Side-chain replacements in a minibinder against an anti-sigma factor antagonist

The starting design is a 67-residue helical minibinder, modelled with its second and third helices lying against an anti-sigma factor antagonist from unclassified Acidobacteriota. All structures and outcomes here come from computation, and none from experiment.

Target sequence: MKVNIRQRGHATILDVDGQITFESTPGLRDHLLETLKQKDTVLVNLAQVAYMDSSGIATLVEGLKAAQSRKAHFGLFGLTKNTRSVLELVRLDKVFKIFENEDEAVRQLAAAVPKEPA

Starting design: PSALERRLERLGVKDPREARRVIRRLGRRSRRELRAAGLSEEEVERKARRRVRILADLFGLEPDDDQ

Along the binder's third helix, Ile54, Leu55 and Leu58 cover a nonpolar patch around target Val61, and Asp57 forms a salt bridge with target Lys65. On the second helix, Leu26 rests on target Ile57, Glu18 pairs with target Arg91, and Ser30 and Glu33 hydrogen-bond to target Ser54. Binder Ala37 and Leu39 meet target Phe22.

Each trial makes replacements in the template, the best design so far, and they are carried forward only if the variant comes out ahead of it.

Trial 1 makes R25F/L39M. Binder Arg25, on the second helix, grazes target Leu89, and Leu39, in a loop, lies against target Phe22. The variant is a poorer predicted binder. Phe25 reaches target Leu89 and Val90, and Met39 keeps the Phe22 contact, but binder Leu26 leaves target Ile57. The added nonpolar contact may come at the expense of an existing one.

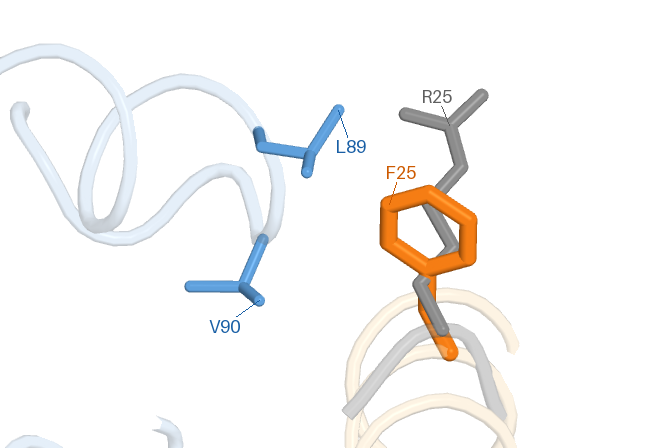
R25F near target Leu89 and Val90, with the old side chain in gray, the new one in orange and target residues in blue. The close-ups each come from a single predicted structure, whose polar contacts are dashed; a bond that most other predictions lack is treated as absent in the text.

Trial 2, E18L/S30Q, alters binder Glu18, which pairs with target Arg91, and Ser30, which hydrogen-bonds to target Ser54. It comes out far behind in the prediction, with no reliable placement on the target. Leucine cannot form the salt bridge, and glutamine may be too long for the serine's position.

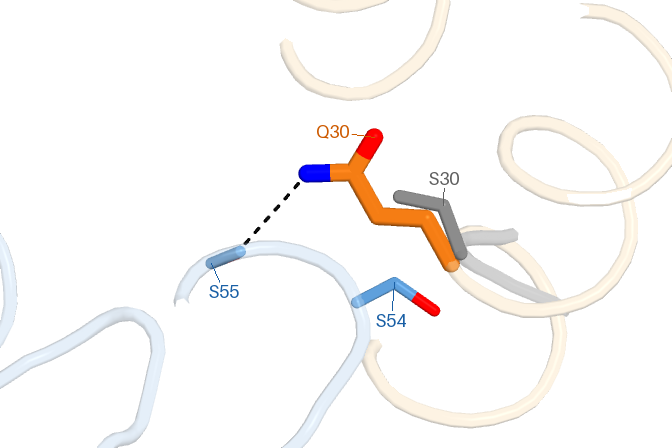
S30Q beside target Ser54 and Ser55.

In trial 3 the replacements are L26I/R51K/I54F. Binder Leu26 contacts target Ile57, Arg51 hydrogen-bonds to target Ser54 while lying across Ser55 and Ala58, and binder Ile54 meets target Val61 and Glu62. The calculation strongly disfavors the variant and leaves its position uncertain. Reshaping these closely fitted side chains together may spoil the fit, though no single cause can be separated.

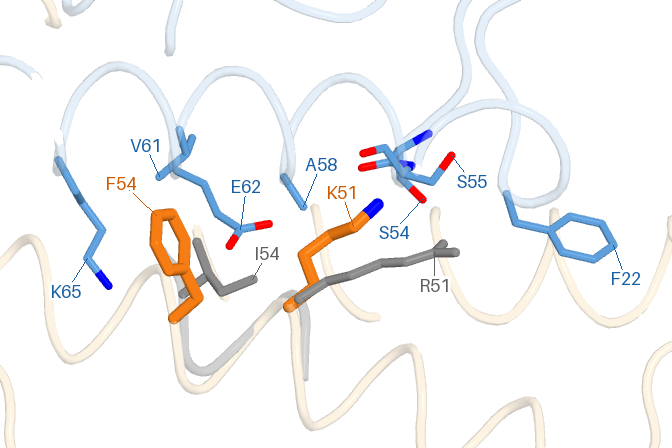
I54F and R51K overlaid on the template's pose, near target Ser54, Ala58, Val61 and Glu62.

Trial 4 introduces L11G/E33M/L34A. Binder Leu11, on the first helix, brushes target Leu64, Gln68, Lys94 and Val95, and Leu34 has no steady contact. Binder Glu33 hydrogen-bonds to the side chain and backbone of target Ser54, close to the like-charged Asp53. The variant is predicted to bind much worse, and no dependable complex emerges. Methionine gives up those hydrogen bonds, while trimming both leucines could weaken the binder's own fold.

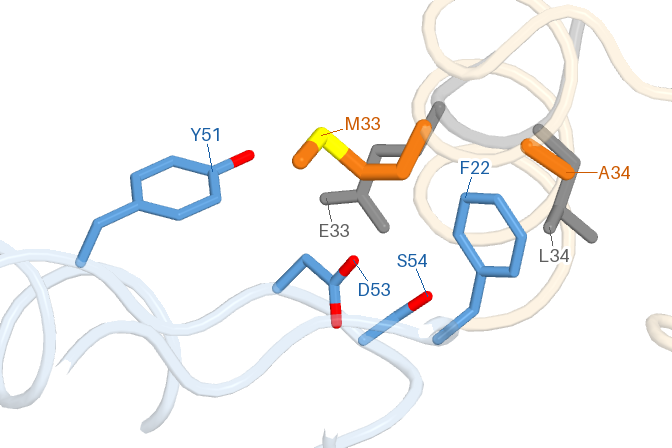
E33M and L34A overlaid on the template's pose, near target Phe22, Asp53 and Ser54.

Trial 5 is V13L/S30R/E33Q. Binder Val13, in a loop, lightly touches target Val95, while Ser30 and Glu33 both bond to target Ser54. This is a far poorer predicted binder, without a well-defined binding mode. Glutamine removes the charge clash with target Asp53 but accepts hydrogen bonds less strongly than glutamate, and a bulky arginine may crowd the same spot.

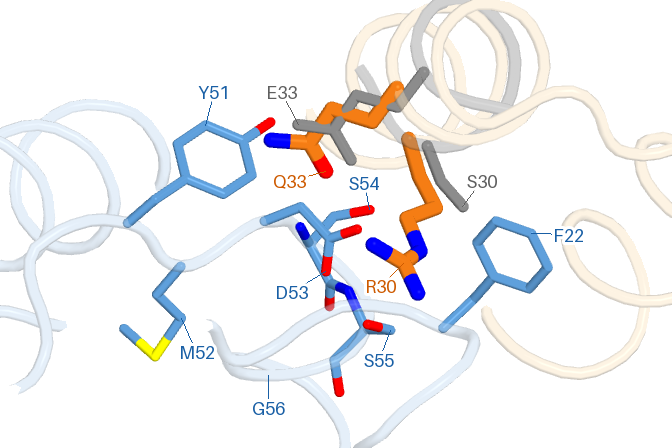
E33Q and S30R overlaid on the template's pose, near target Asp53, Ser54 and Ser55.

For trial 6, L34W/R51H/F59L changes binder Leu34, which lacks a steady contact, Arg51, which spans target Ser54, Ser55 and Ala58, and Phe59, which skims target Leu92 and Val95. The prediction puts it far behind and cannot place it with confidence. Histidine lacks the reach of arginine, and the other replacements may disturb how the binder's helices fit together.

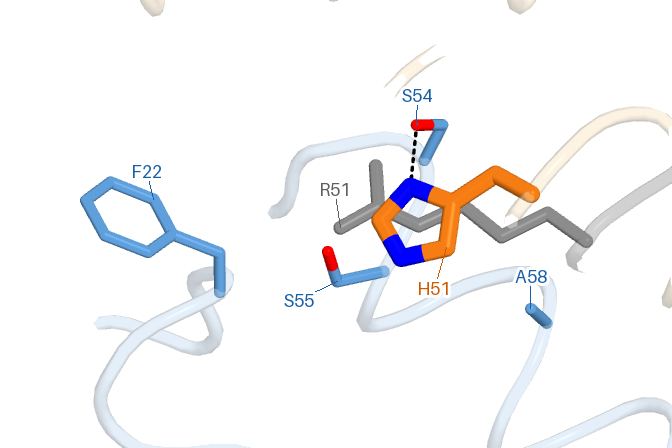
R51H near target Ser54, Ser55 and Ala58.

Trial 7 applies R25H/L26N to binder Arg25, at the edge of target Leu89, and Leu26, against target Ile57. The variant is predicted to bind far worse. Both new residues contact target Val90, and binder Arg51 gains a hydrogen bond to target Ser55. Position 26 no longer covers target Ile57, and a polar asparagine is probably ill suited to such nonpolar surroundings.

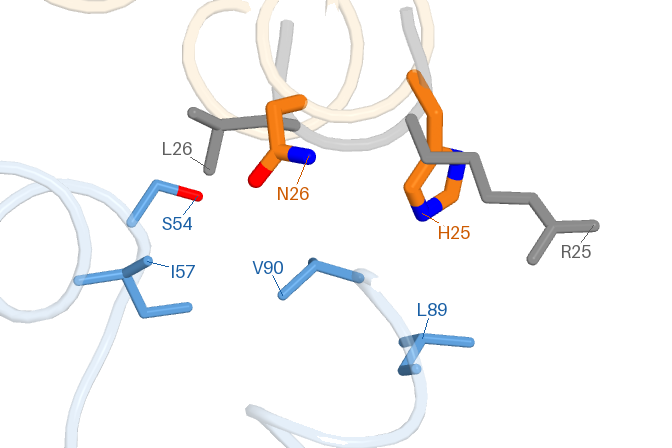
L26N and R25H near target Ile57, Leu89 and Val90.

Trial 8 combines E18Q/S30T/L34I. Binder Glu18 pairs with target Arg91, Ser30 bonds to target Ser54, and Leu34 makes no lasting contact. The variant is strongly disfavored by the calculation, which finds no trustworthy pose. Although the replacements look conservative, glutamine drops the salt bridge, and threonine and isoleucine branch close to the backbone, which may strain the second helix.

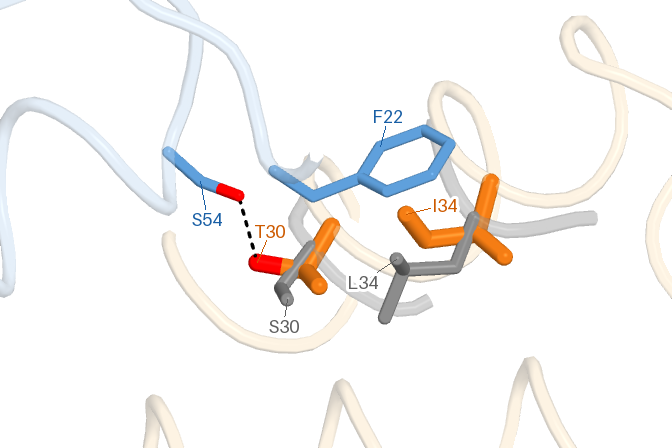
S30T and L34I near target Phe22 and Ser54.

In trial 9, L11M/A37D replaces binder Leu11, in light contact around target Leu64 and Val95, and Ala37, which sits against target Phe22. It comes out far behind in the prediction, and its docking is unresolved. A charged aspartate pressed against an aromatic ring is a plausible cause, but the methionine may contribute.

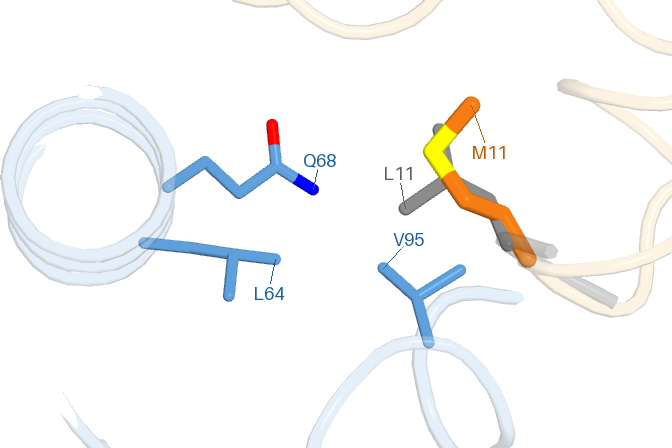
L11M near target Leu64, Gln68 and Val95.

Trial 10 makes R25F/F59M. Binder Arg25 grazes target Leu89, and Phe59 grazes target Leu92 and Val95. The result is a much poorer predicted binder. Phe25 settles on target Leu89, Met59 holds no steady contact, and binder Leu26 leaves target Ile57. That loss also occurs in trial 1, suggesting that a ring at position 25 shifts its neighbour.

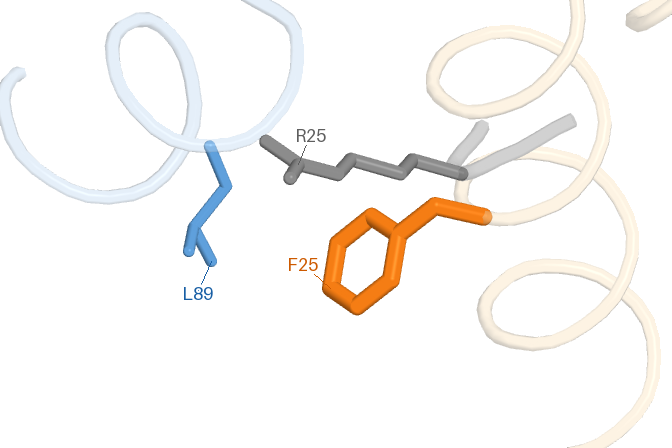
R25F beside target Leu89.

Trial 11, L34I/L58T, changes binder Leu34, with no steady contact, and Leu58, which covers target Val61, Leu64 and Lys65. The calculation disfavors it by a wide margin. Ile34 still makes no steady contact, and Thr58 retains target Val61 and Lys65 but loses Leu64, which binder Leu11 now touches. Threonine is probably too small and polar to fill this patch.

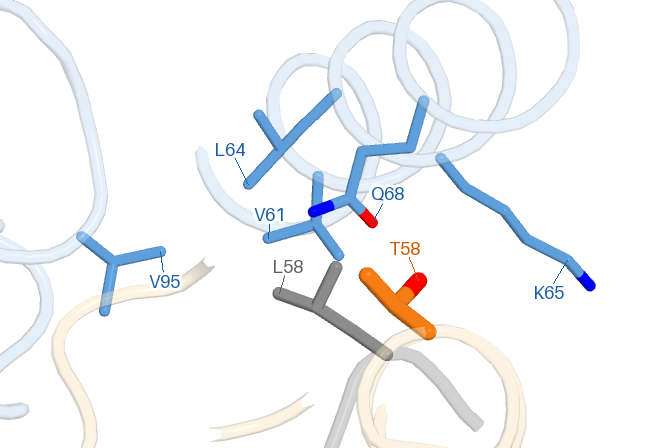
L58T near target Val61, Leu64 and Lys65.

The replacements in trial 12 are A37P/F59W. Binder Ala37 meets target Phe22, and Phe59 lies at the fringe of target Leu92 and Val95. This variant is predicted to bind much worse. Pro37 keeps the Phe22 contact and Trp59 reaches target Val90. Binder Arg25 and Arg51 gain contacts with target Leu89 and Ser55, respectively, but Leu26 loses target Ile57 and Leu55 loses target Val61. A larger ring or a helix-distorting proline could account for this rearrangement.

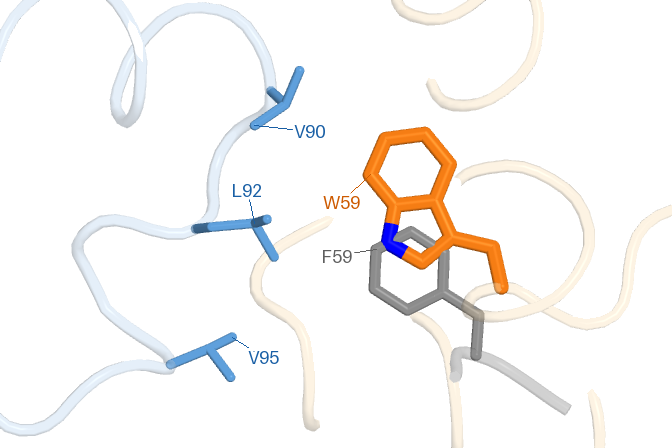
F59W near target Val90, Leu92 and Val95.

Trial 13 introduces E33R/R51K at binder positions that both hydrogen-bond to target Ser54. It falls far behind in the prediction, with no credible arrangement of the complex. Arginine at position 33 might attract target Asp53, but it cannot accept hydrogen bonds as glutamate does, and lysine at 51 offers less flat surface than arginine.

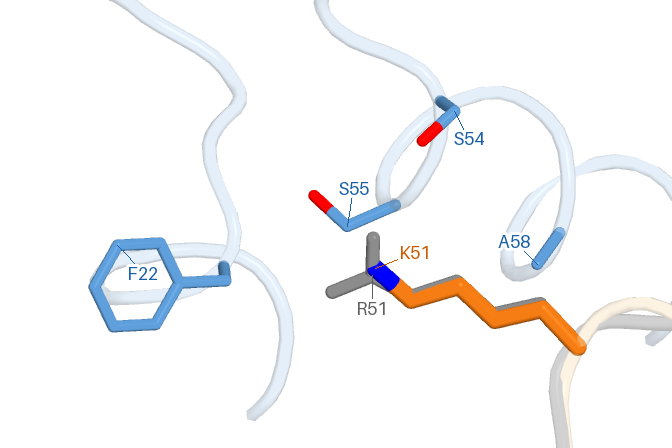
R51K overlaid on the template's pose, near target Ser54, Ser55 and Ala58.

Trial 14 is R21E/R25L. Binder Arg21, on the second helix, has no steady contact, and Arg25 grazes target Leu89. The variant is a better predicted binder and becomes the template. Leu25 lies against target Val90 and Arg91, Glu21 lightly touches Arg91, and binder Asp57 adds close contact with target Lys65. Leucine seems to cover this edge without dislodging binder Leu26, and removing positive charge near target Arg91 may also help. The individual contributions are not separated.

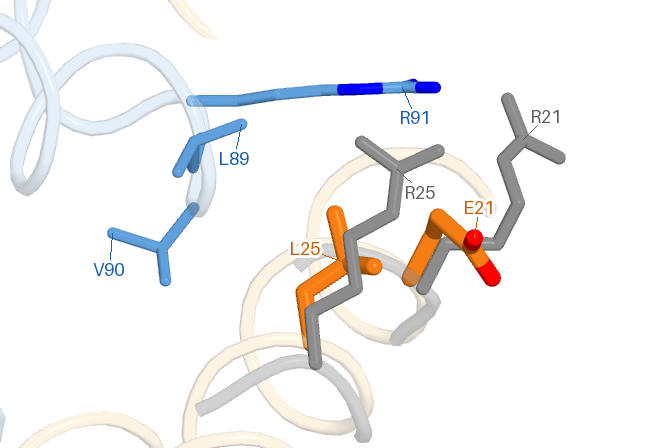
R25L and R21E near target Leu89, Val90 and Arg91.

Trial 15 applies P16V/K47R/R51Y. Binder Pro16, on the second helix, and Lys47, on the third, have no steady contacts, while Arg51 in this template rests on target Ser55 and Ala58. The variant is favored by the calculation, and all three replacements are carried forward. Val16 stays clear of the target, Arg47 brushes target Phe22, and Tyr51 covers Ser55 and Ala58. A flat ring may suit these small residues, but the contacts change too little to explain the gain.

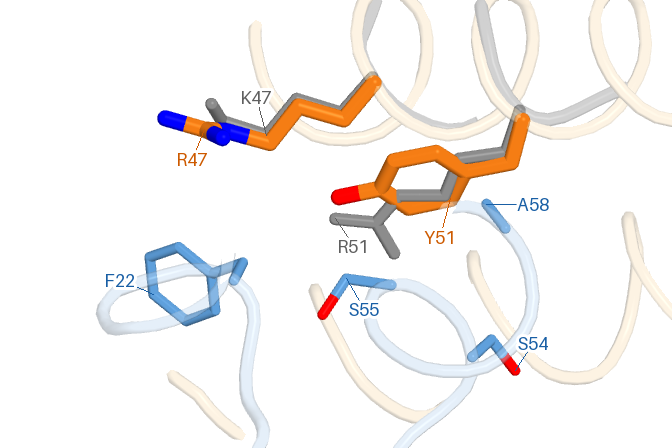
R51Y and K47R near target Phe22, Ser55 and Ala58.

In trial 16, L39T/F59A replaces binder Leu39, against target Phe22, and Phe59, just touching target Leu92. The variant is predicted to bind far worse. Thr39 only skims Phe22, and Ala59 has no steady contact. Binder Val22 moves from target Leu92 to Val90, Leu26 also reaches Val90, and Leu25 loses target Val90 and Arg91. The smaller side chains may leave gaps that let the second helix shift.

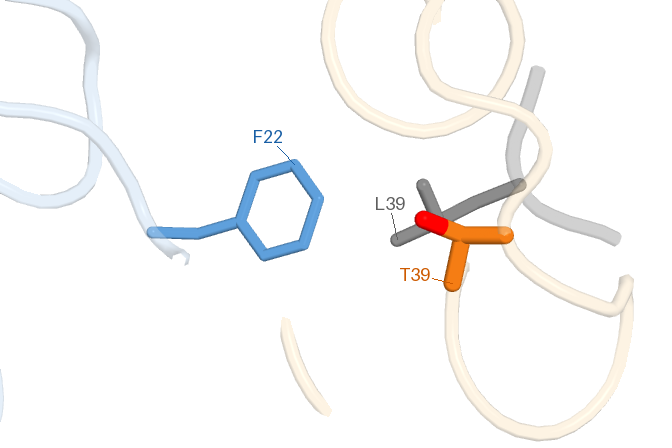
L39T beside target Phe22.

Trial 17 makes E33N/R47K/Y51F. Binder Glu33 bonds to target Ser54 beside Asp53, Arg47 brushes target Phe22, and Tyr51 covers target Ser55 and Ala58. This is a far poorer predicted binder whose position cannot be established. Asparagine may be too short to reproduce the glutamate's bonds, so the result does not show whether the tyrosine hydroxyl matters.

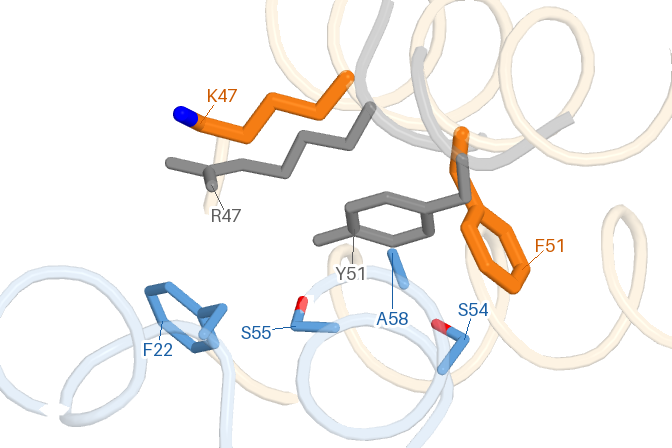
Y51F and R47K near target Phe22, Ser55 and Ala58.

Trial 18, L25A/E33S, alters binder Leu25, against target Val90 and Arg91, and Glu33, hydrogen-bonded to target Ser54. It comes out far behind in the prediction. Ala25 keeps only Val90, and Ser33 makes only glancing contact with target Asp53 and Ser54. Binder Glu21 gains a salt bridge with target Arg91, but Leu26 loses contact with target Ser54. The new ion pair apparently cannot offset the lost hydrogen bonds and packing.

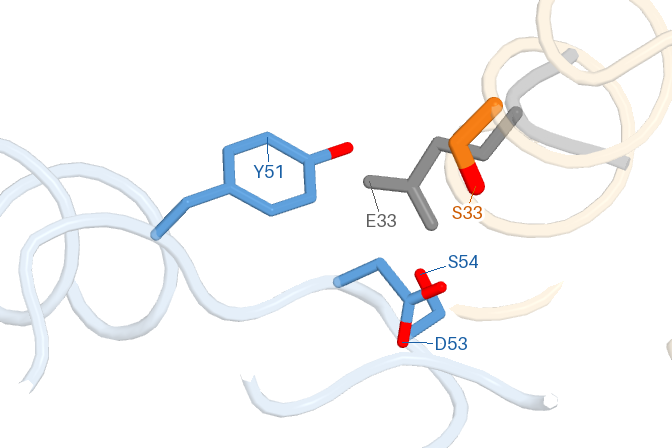
E33S near target Tyr51, Asp53 and Ser54.

The best design is the variant from trial 15, which carries P16V/R21E/R25L/K47R/R51Y. It is predicted to bind far better than the starting design, and its interface is modelled with confidence.

Final design: PSALERRLERLGVKDVREAREVIRLLGRRSRRELRAAGLSEEEVERRARRYVRILADLFGLEPDDDQ

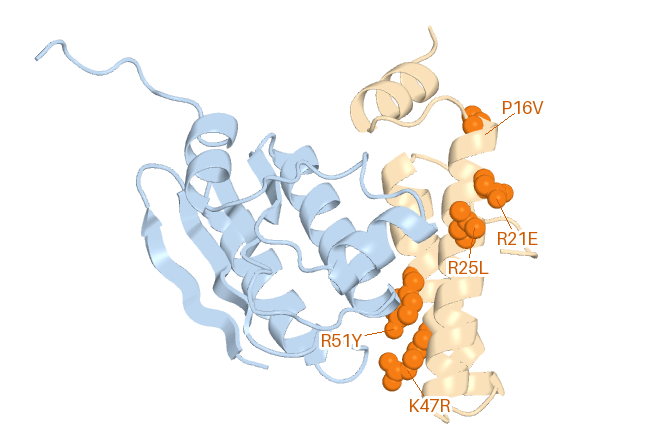
The final complex, with the target in pale blue, the binder in pale orange and side chains that differ from the start as orange spheres.

The predictions favor a largely nonpolar binder face with a few polar anchors. Binder Ile54, Leu55 and Leu58 cover the patch around target Val61, flanked by the salt bridge from Asp57 to target Lys65. Binder Leu26 covers target Ile57, while Val22, Leu25 and Arg29 meet target Val90 and Leu92. Uncharged, nonpolar side chains at binder positions 34, 37 and 39 surround target Phe22, and Tyr51 lies over target Ser55 and Ala58. The main polar anchor is binder Glu33, bonded to target Ser54: despite the nearby target Asp53, every variant that replaces it falls far behind.

The calculation also favors leucine at binder position 25, with an acidic residue at 21 near target Arg91. Features to avoid are polar residues at binder positions 26, 37, 39 and 58, phenylalanine at 25, and larger side chains at 30. Binder Phe59 appears worth keeping despite its slight contact with the target. Because every trial changes several residues, these preferences are inferences from combinations.